# Designing a minibinder against a glycine cleavage system repressor

The target is the glycine cleavage system transcriptional repressor from an unclassified Porticoccaceae bacterium, or possibly one domain of it.

Target sequence: MTDYLVLTVIADDREGIVEQISQTIIDHGGNWMESSMARLAGKFAGILLVEVEPAMHADLEQALTALAAHGIKIVVEQSAPSQEKDADVSCIEIVANDRPGIVGEISTLLASHNVSLISLETFCESTPMSAGMMFYAHTYLQLPEGMTGEQLTAILESLSDDLMVEIVDA

The binder is a 64-residue protein with three helices.

Starting sequence: RKKISESEAEEKLRQLLREFLKNNGTEESYKEFLERLKKFIREYGLPKEYFVYFKEYAREYLNQ

Folding the sequences together gives this model.
């Protein structure tokens, strides 16, 4: 019998954050499984999956919460890992002029076609010809049965003629 | 995908832009230019940022 915990992590970026979290997990009977973590805007943050024996669950959760005294804020949620394999996953890049609401427009369109976001990275940078910004997205998507990457590209590019989508290798 | 130097890619993209400008920069020719730009970027595997860069230049012309 194993409990699975999903953790969200945020801290001011510094050396030793991962070391402290991993040591706490090991010391309290847990095992660090999957994770996705990054530095952004002076913070270190992310999500990770930990397994733990049920008898140790409460002790581990308390120890992780106590890391707040060291500037590491953790939210703990019990969950079960998916046994489904990722089917019909596409990796795409989106580029456009940035505008308020662009992520909302994209996400609404994807949802209306039953496309699930697996992960989404976005950033903006200045454009060479104007005072405006370029929007860039790199995303893994789970497509509904029967949808091709080419169909996805056409759907997304229908938002405007100033948006380009490219299917990239995973 | 074809391989091409950065300088060759820029020259071909500038040629596409010049063709757009030669057609008096109409909305119809602008839409054609955007499609050709996407096709070229995909064909040569160029950075997608080039789409935004050259599109902005063409749009600036239309606003004159």

The site spans the target's strand residues Glu93 to Asn97, Met134, Tyr136 and Met164 to Glu166. It also takes in Thr153 and Glu157 on a helix, and loop residues Met129, Ser130 and Asp161 to Leu163. All substitutions are in the binder, and any residue numbered above 64 belongs to the target.

Every structure and binding outcome here is a computer prediction, not a measurement. Each mutant is built from, and compared with, the best design so far, called the incumbent. At first that is the starting sequence, which the model cannot dock reliably.

## 1. E49M/F51H/Y53W

Glu49, Phe51 and Tyr53 sit on the binder's third helix, with no dependable contacts yet. Computed binding goes down, and the mutant is dropped. Its placement is also uncertain, so contacts cannot explain the decline.

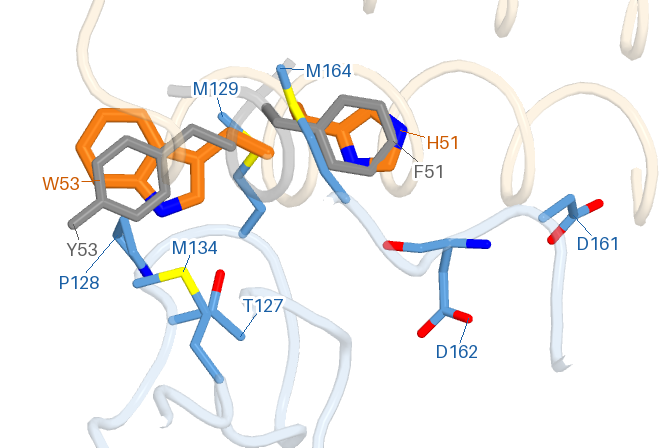
F51H and Y53W with target residues including Met129, Met134 and Met164; in the close-ups, old side chains are gray, new ones orange and target residues blue. The close-ups each come from a single predicted structure, whose polar contacts are dashed; the description keeps to bonds found in a majority of the models.

## 2. Y57F

This substitution removes the hydroxyl from Tyr57, another third-helix residue with no established partner. It is predicted to be neutral. The binder still has no settled position, and Tyr57 stays.

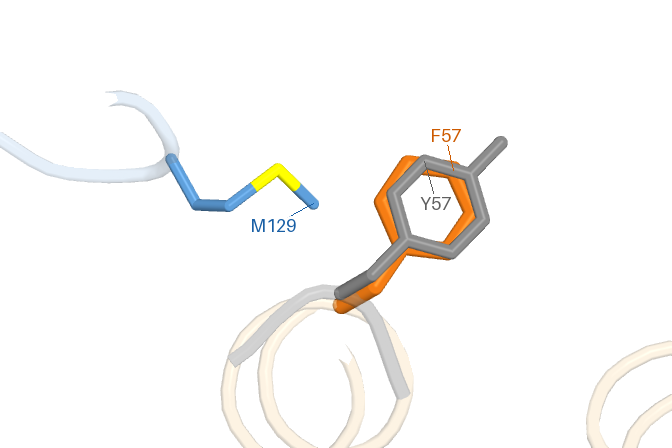
Y57F with the target's Met129.

## 3. L34V

Leu34, on the second helix and likewise without known contacts, becomes a smaller, branched valine. Computed binding holds level. Docking is still unresolved, and the starting design remains the incumbent.

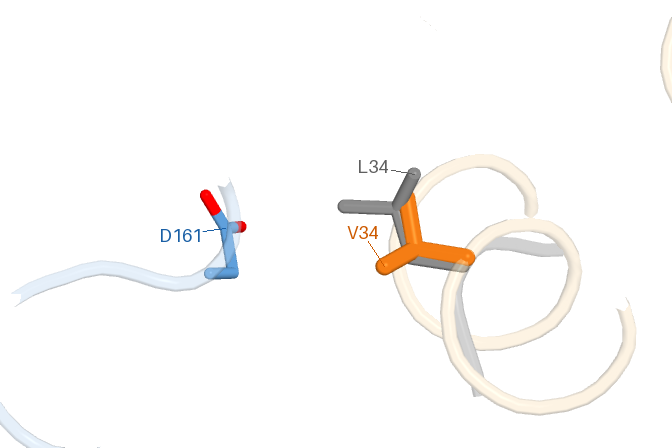
L34V with the target's Asp161.

## 4. K48M/E56N/Y57K

On the third helix, Lys48 and Glu56 lose their charges while Tyr57 gives way to a charged residue. None has a reliable contact beforehand. The combination is predicted to be deleterious and is discarded. With no trustworthy complex to inspect, the cause is unclear.

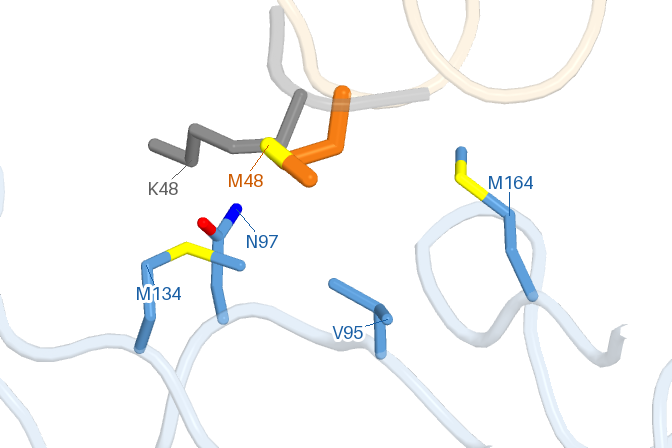
K48M with the target's Val95, Asn97, Met134 and Met164, the old binder overlaid on the new pose.

## 5. I41L/F51M/Y53M

Ile41 on the second helix becomes leucine, and the aromatic Phe51 and Tyr53 become flexible methionines. None has a defined partner to begin with. Computed binding falls, so the incumbent stands. The placement is again too uncertain to suggest why.

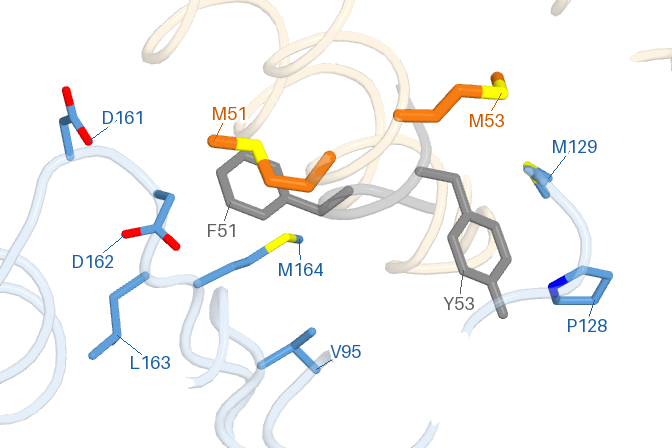
F51M and Y53M with target residues including Val95, Met129 and Asp161 to Met164.

## 6. K48M

Lys48, which has no settled contacts, now changes alone to methionine, of similar length but uncharged. Computed binding goes up sharply, and this mutant becomes the incumbent.

The binder now docks in a defined way. Met48 lies against both the target's Glu93, Ile94 and Val95 and its Met164, Val165 and Glu166. This patch has acidic residues, but it also offers a nonpolar surface, which a methionine can probably cover without the cost of burying a charge. Mutant 4 carried K48M too, so E56N, Y57K or the pair apparently masked its benefit.

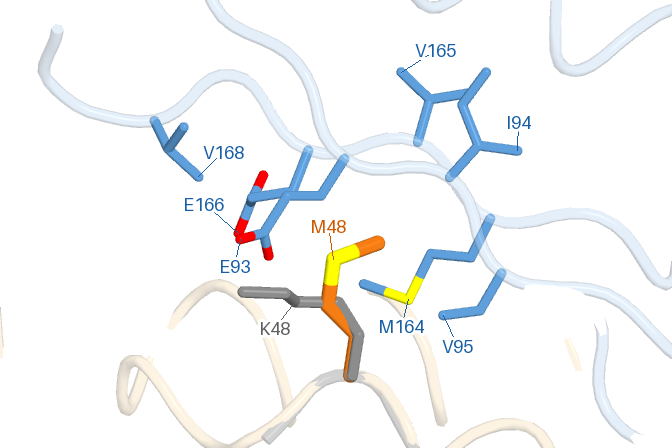
K48M with the target's Glu93 to Val95, Met164 to Glu166 and Val168.

## 7. K55I

In the docked binder, Lys55 on the third helix hydrogen-bonds to the target's Asn97 and rests against Asp162. Replacing it with isoleucine is predicted to be neutral, and the change is not kept. Ile55 retains the Asp162 contact without the hydrogen bond, which suggests that bond contributes little.

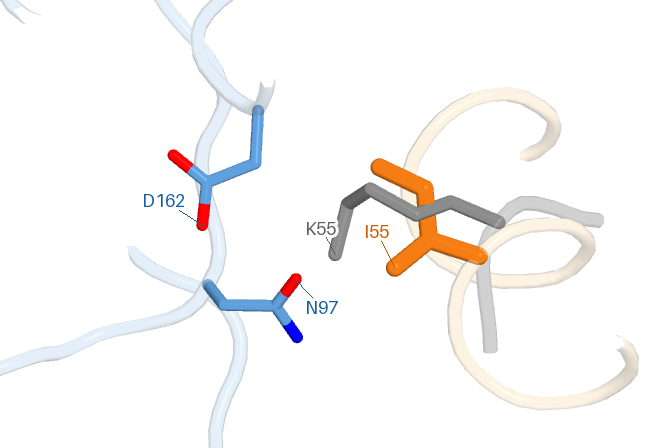
K55I with the target's Asn97 and Asp162.

## 8. K12R/K55I/E56N

K55I returns with two companions. Lys12, on the first helix, has no lasting contact with the target. Glu56 hydrogen-bonds to the target's Asn97 and Thr127 and touches Thr127 and Met129. The trio is predicted to be beneficial and becomes the incumbent.

Arg12 stays off the interface, Ile55 touches Asp162, and Asn56 keeps only the bond to Asn97. Elsewhere, the binder's Tyr30 meets Asp161 and Tyr53 meets Thr127, while Lys38 loses a bond to the Leu163 backbone. Removing a negative charge near an acidic site could help, but neither E56N nor K12R is tested alone. Since E56N is tolerated here, Y57K becomes the likelier problem in mutant 4.

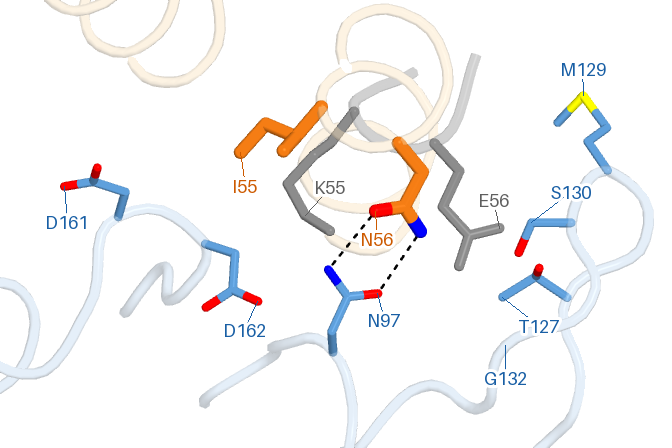
E56N and K55I with target residues including Asn97, Thr127, Met129 and Asp162.

## 9. Y50L

Tyr50, a third-helix residue with no persistent target contact, becomes leucine. Computed binding is essentially unchanged. Leu50 does not engage the target either, which probably explains the indifference, and the tyrosine stays.

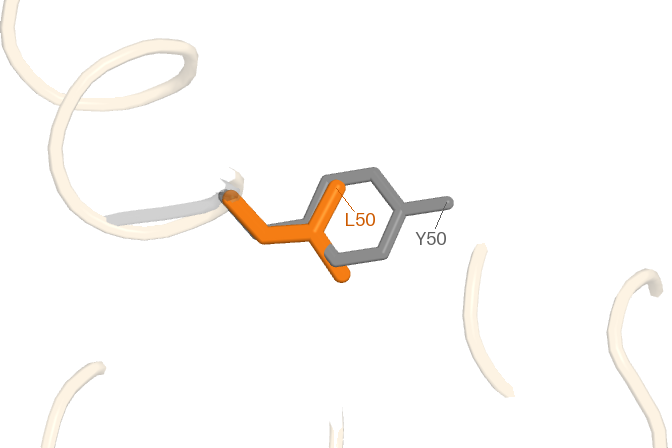
Y50L, with no target residue near enough to be drawn.

## 10. K38R/M48F/Y53F

Lys38, on the second helix, forms a salt bridge with the target's Glu157 and touches Met164. Met48 covers its strand patch, and Tyr53 leans on Thr127 and Pro128. With all three replaced, computed binding drops steeply, and the mutant is rejected.

Arg38 keeps the salt bridge and bonds to the Ser160 and Leu163 backbone, but leaves Met164. Phe53 moves to Met129. Phe48 loses Glu93 and Val165, and the binder's Val52 and Arg42 part from Val95 and Glu166, respectively. A rigid ring may fit the patch less well than methionine, though the other substitutions could share the blame.

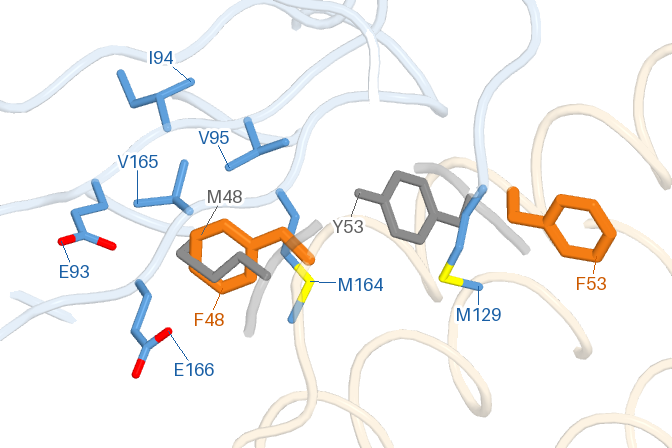
M48F and Y53F with the target's Glu93 to Val95, Met129 and Met164 to Glu166.

## 11. L34Y/I41V/Y53F

On the second helix, Leu34 touches the target's Asp161 and Ile41 touches Met164. Both change, along with Tyr53, the neighbor of Thr127 and Pro128. The predicted effect is neutral, leaving the incumbent in place.

Tyr34 and Val41 keep the same partners, Phe53 again shifts to Met129, and the binder's Glu49 gains a hydrogen bond to Tyr136. These positions seem to allow some variation, making Y53F an unlikely sole cause of the drop in mutant 10.

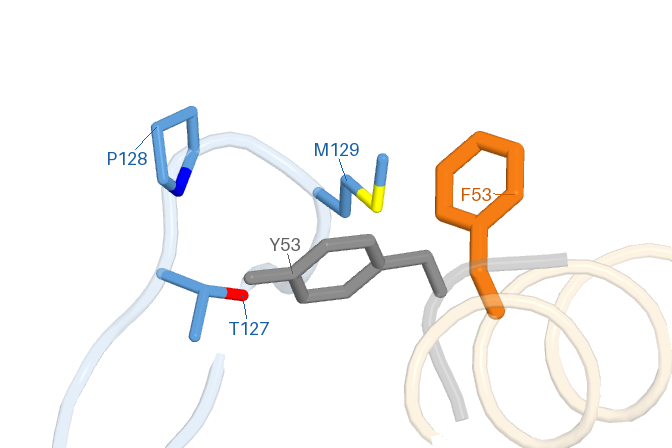
Y53F with the target's Thr127, Pro128 and Met129.

## 12. Y30F/I41V/M48G

Tyr30, a second-helix residue against the target's Asp161, loses its hydroxyl. Ile41, against Met164, is shortened, and Met48 loses the side chain that covers Val95 and Met164. Computed binding goes down, and none of this is kept.

Phe30 and Val41 hold their contacts, but Gly48 only grazes Val95 and Met134. As in mutant 10, Val52 leaves Val95 and the Arg42 salt bridge to Glu166 disappears. The uncovered patch is a plausible cause, although M48G is not isolated.

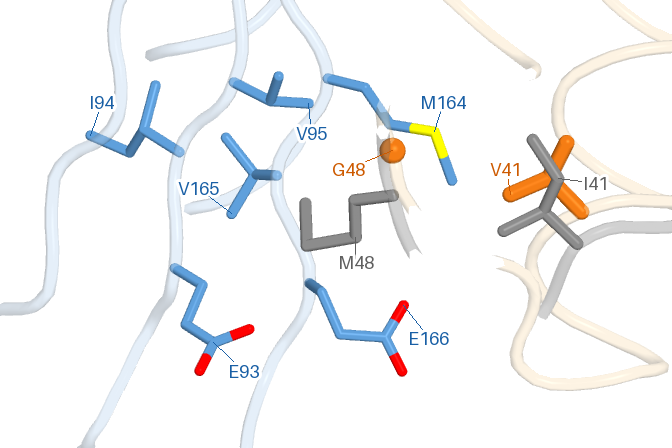
M48G and I41V with the target's Glu93 to Val95 and Met164 to Glu166.

## 13. R1H

Arg1, in the binder's N-terminal loop, forms a salt bridge with the target's Glu166. Histidine here makes no real difference to computed binding, and Arg1 stays. His1 has no regular partner, so the bridge looks dispensable, as exposed ion pairs at chain ends often are.

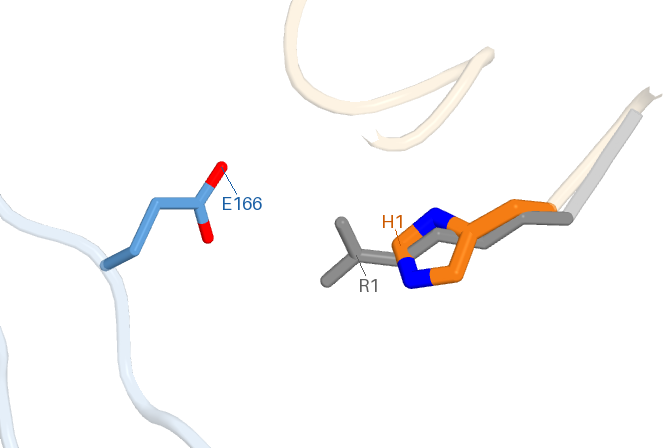
R1H with the target's Glu166.

## 14. Y53V/I55V

Tyr53 lies against the target's Thr127 and Pro128, and Ile55 against Asp162. Both become valine. Computed binding rises, making this mutant the incumbent.

Val53 touches Met129, while Val55 stays on Asp162. Phenylalanine at 53 also reached Met129 in mutants that did not improve, so that contact alone is an unlikely explanation. Smaller side chains may let the helix settle more comfortably against the target's loops, but the two effects cannot be separated.

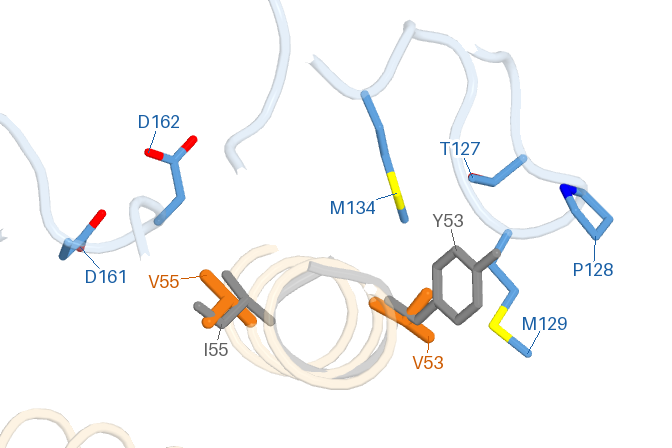
Y53V and I55V with target residues including Thr127 to Met129 and Asp162.

## 15. E49R/Y57L/R59L

Along the third helix, Glu49 touches the target's Met134 and hydrogen-bonds to Tyr136, Tyr57 rests on Met129, and Arg59 forms salt bridges with Asp161 and Asp162. Replacing all three is predicted to be strongly deleterious, so the incumbent stands.

Arg49 keeps Met134 but loses the Tyr136 bond, Leu57 scarcely reaches Met129, and Leu59 has no stable partner. The binder's Tyr30 and Val55 also let go of the aspartates. Losing the positive charge facing that acidic loop may matter, but each substitution removes something.

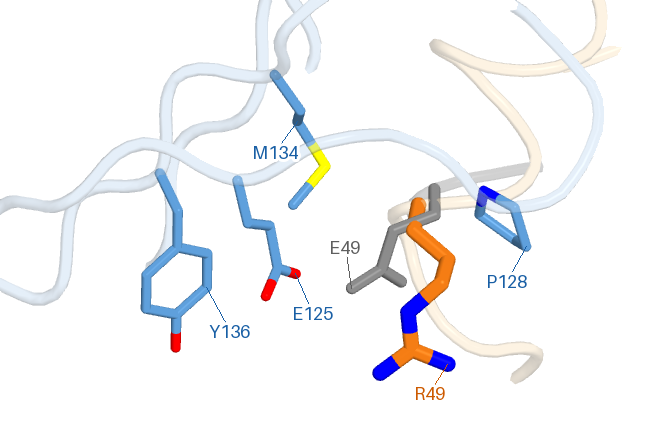
E49R with the target's Glu125, Pro128, Met134 and Tyr136.

## 16. N56F

Asn56, which hydrogen-bonds to the target's Asn97, becomes a bulky phenylalanine. Computed binding goes down a long way, and Asn56 is retained.

Phe56 lies against Ala131, and its ring cannot make the hydrogen bond. New contacts elsewhere, including a bond from the Val52 backbone to Asn97, evidently do not compensate. Both glutamate and asparagine at 56 bond to Asn97, so the position probably needs a polar side chain, less bulk, or both.

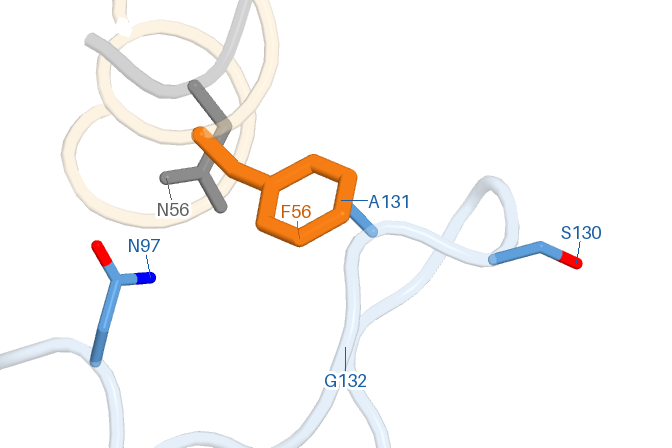
N56F with the target's Asn97, Ser130, Ala131 and Gly132.

## 17. L34G/M48Q

Leu34, against the target's Asp161, becomes glycine, and Met48, spanning the strand patch, becomes glutamine. The result is a large fall in computed binding, and both are discarded.

Gly34 loses its contact, while Gln48 touches only Val95 and Glu166. Tyr30 and Arg59 also lose their bonds to Asp161. Glutamine is near methionine in size but polar, so it may suit the patch poorly. Glycine could also destabilize the second helix, and either might account for the loss.

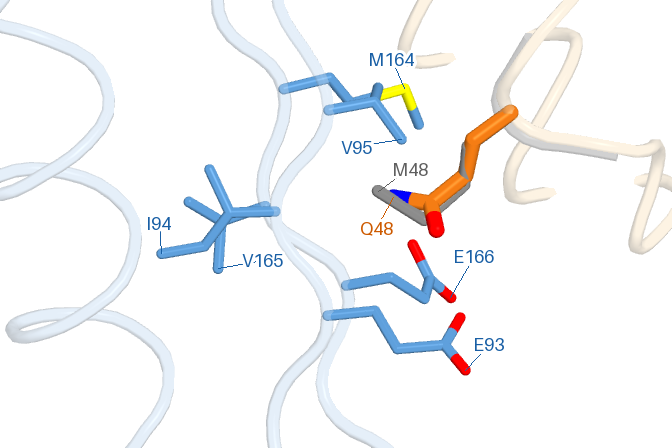
M48Q with the target's Glu93 to Val95 and Met164 to Glu166.

## 18. R42L

Arg42, on the second helix, forms salt bridges with the target's Glu157 and Glu166, bonds to the Val165 backbone and touches Met164. Swapping it for leucine is predicted to be neutral, and the incumbent is unchanged.

Leu42 gives up the polar interactions but lies against Met164 and Glu166. Nonpolar packing may offset the loss, or the salt bridges may be worth little once the cost of displacing water is paid.

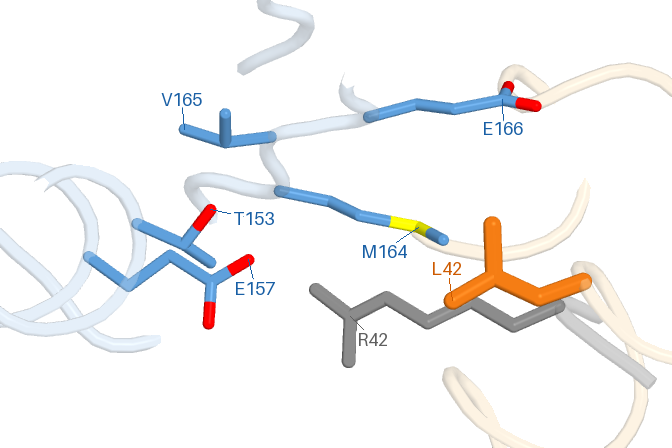
R42L with the target's Thr153, Glu157 and Met164 to Glu166.

## 19. V52E

Val52, on the third helix, nestles against the target's Val95, Ala96 and Met134. Glutamate here is predicted to be severely deleterious and is not adopted.

Glu52 keeps those neighbors and even adds a hydrogen bond to the Ala96 backbone. That probably cannot repay the cost of placing a charge among nonpolar side chains. Tyr30 and Val55 also lose their hold on Asp161 and Asp162.

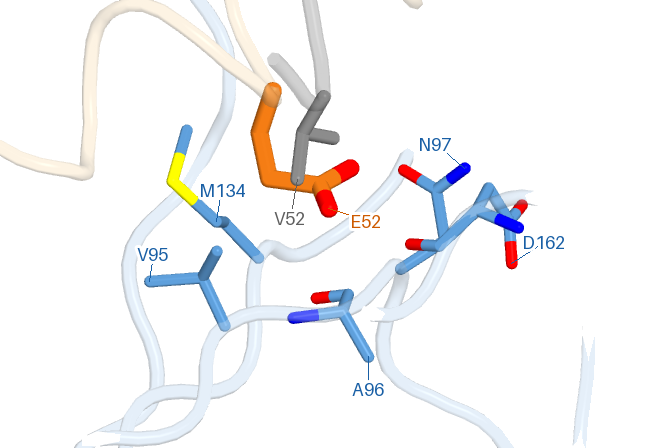
V52E with the target's Val95 to Asn97, Met134 and Asp162.

## What this target wants

The best design is mutant 14, which differs from the start by K12R/K48M/Y53V/K55V/E56N. Its computed binding is far better, and its interface is modelled with confidence.

Final sequence: RKKISESEAEERLRQLLREFLKNNGTEESYKEFLERLKKFIREYGLPMEYFVVFVNYAREYLNQ

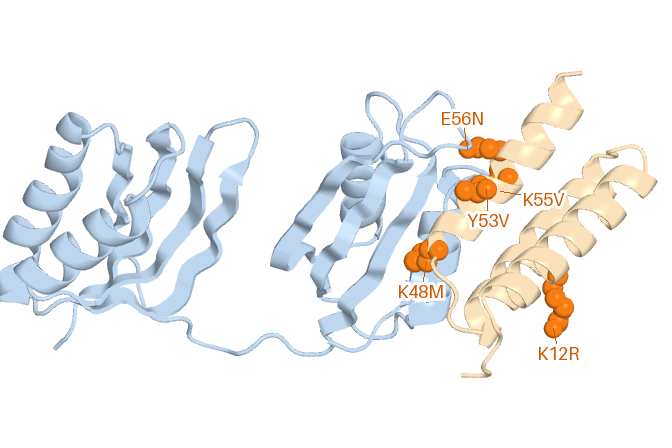
The final complex, with the target pale blue, the binder pale orange and side chains that differ from the start as orange spheres.

The predictions favor a nonpolar center on the binder's third helix. Met48 has the clearest support, covering the target's Val95 and Met164, with Val52 alongside on Val95, Ala96 and Met134. Phe51 and Ile41 add packing on Met164, though their individual worth is untested.

Around that center, the predictions favor a compact polar residue at 56 to bond with Asn97, and small nonpolar residues at 53 and 55, supported as a pair. Glu49, Tyr57 and Arg59 are best kept for their contacts with Tyr136, Met129 and the Asp161/Asp162 loop, though that evidence comes from combined substitutions. The salt bridges from Arg1 and Arg42 appear individually replaceable.

The changes to avoid, by these predictions, are a negative charge at 52, a bulky ring at 56 and a return to lysine at 48. Phenylalanine, glycine and glutamine at 48 also look unpromising, though each was tried only alongside other substitutions.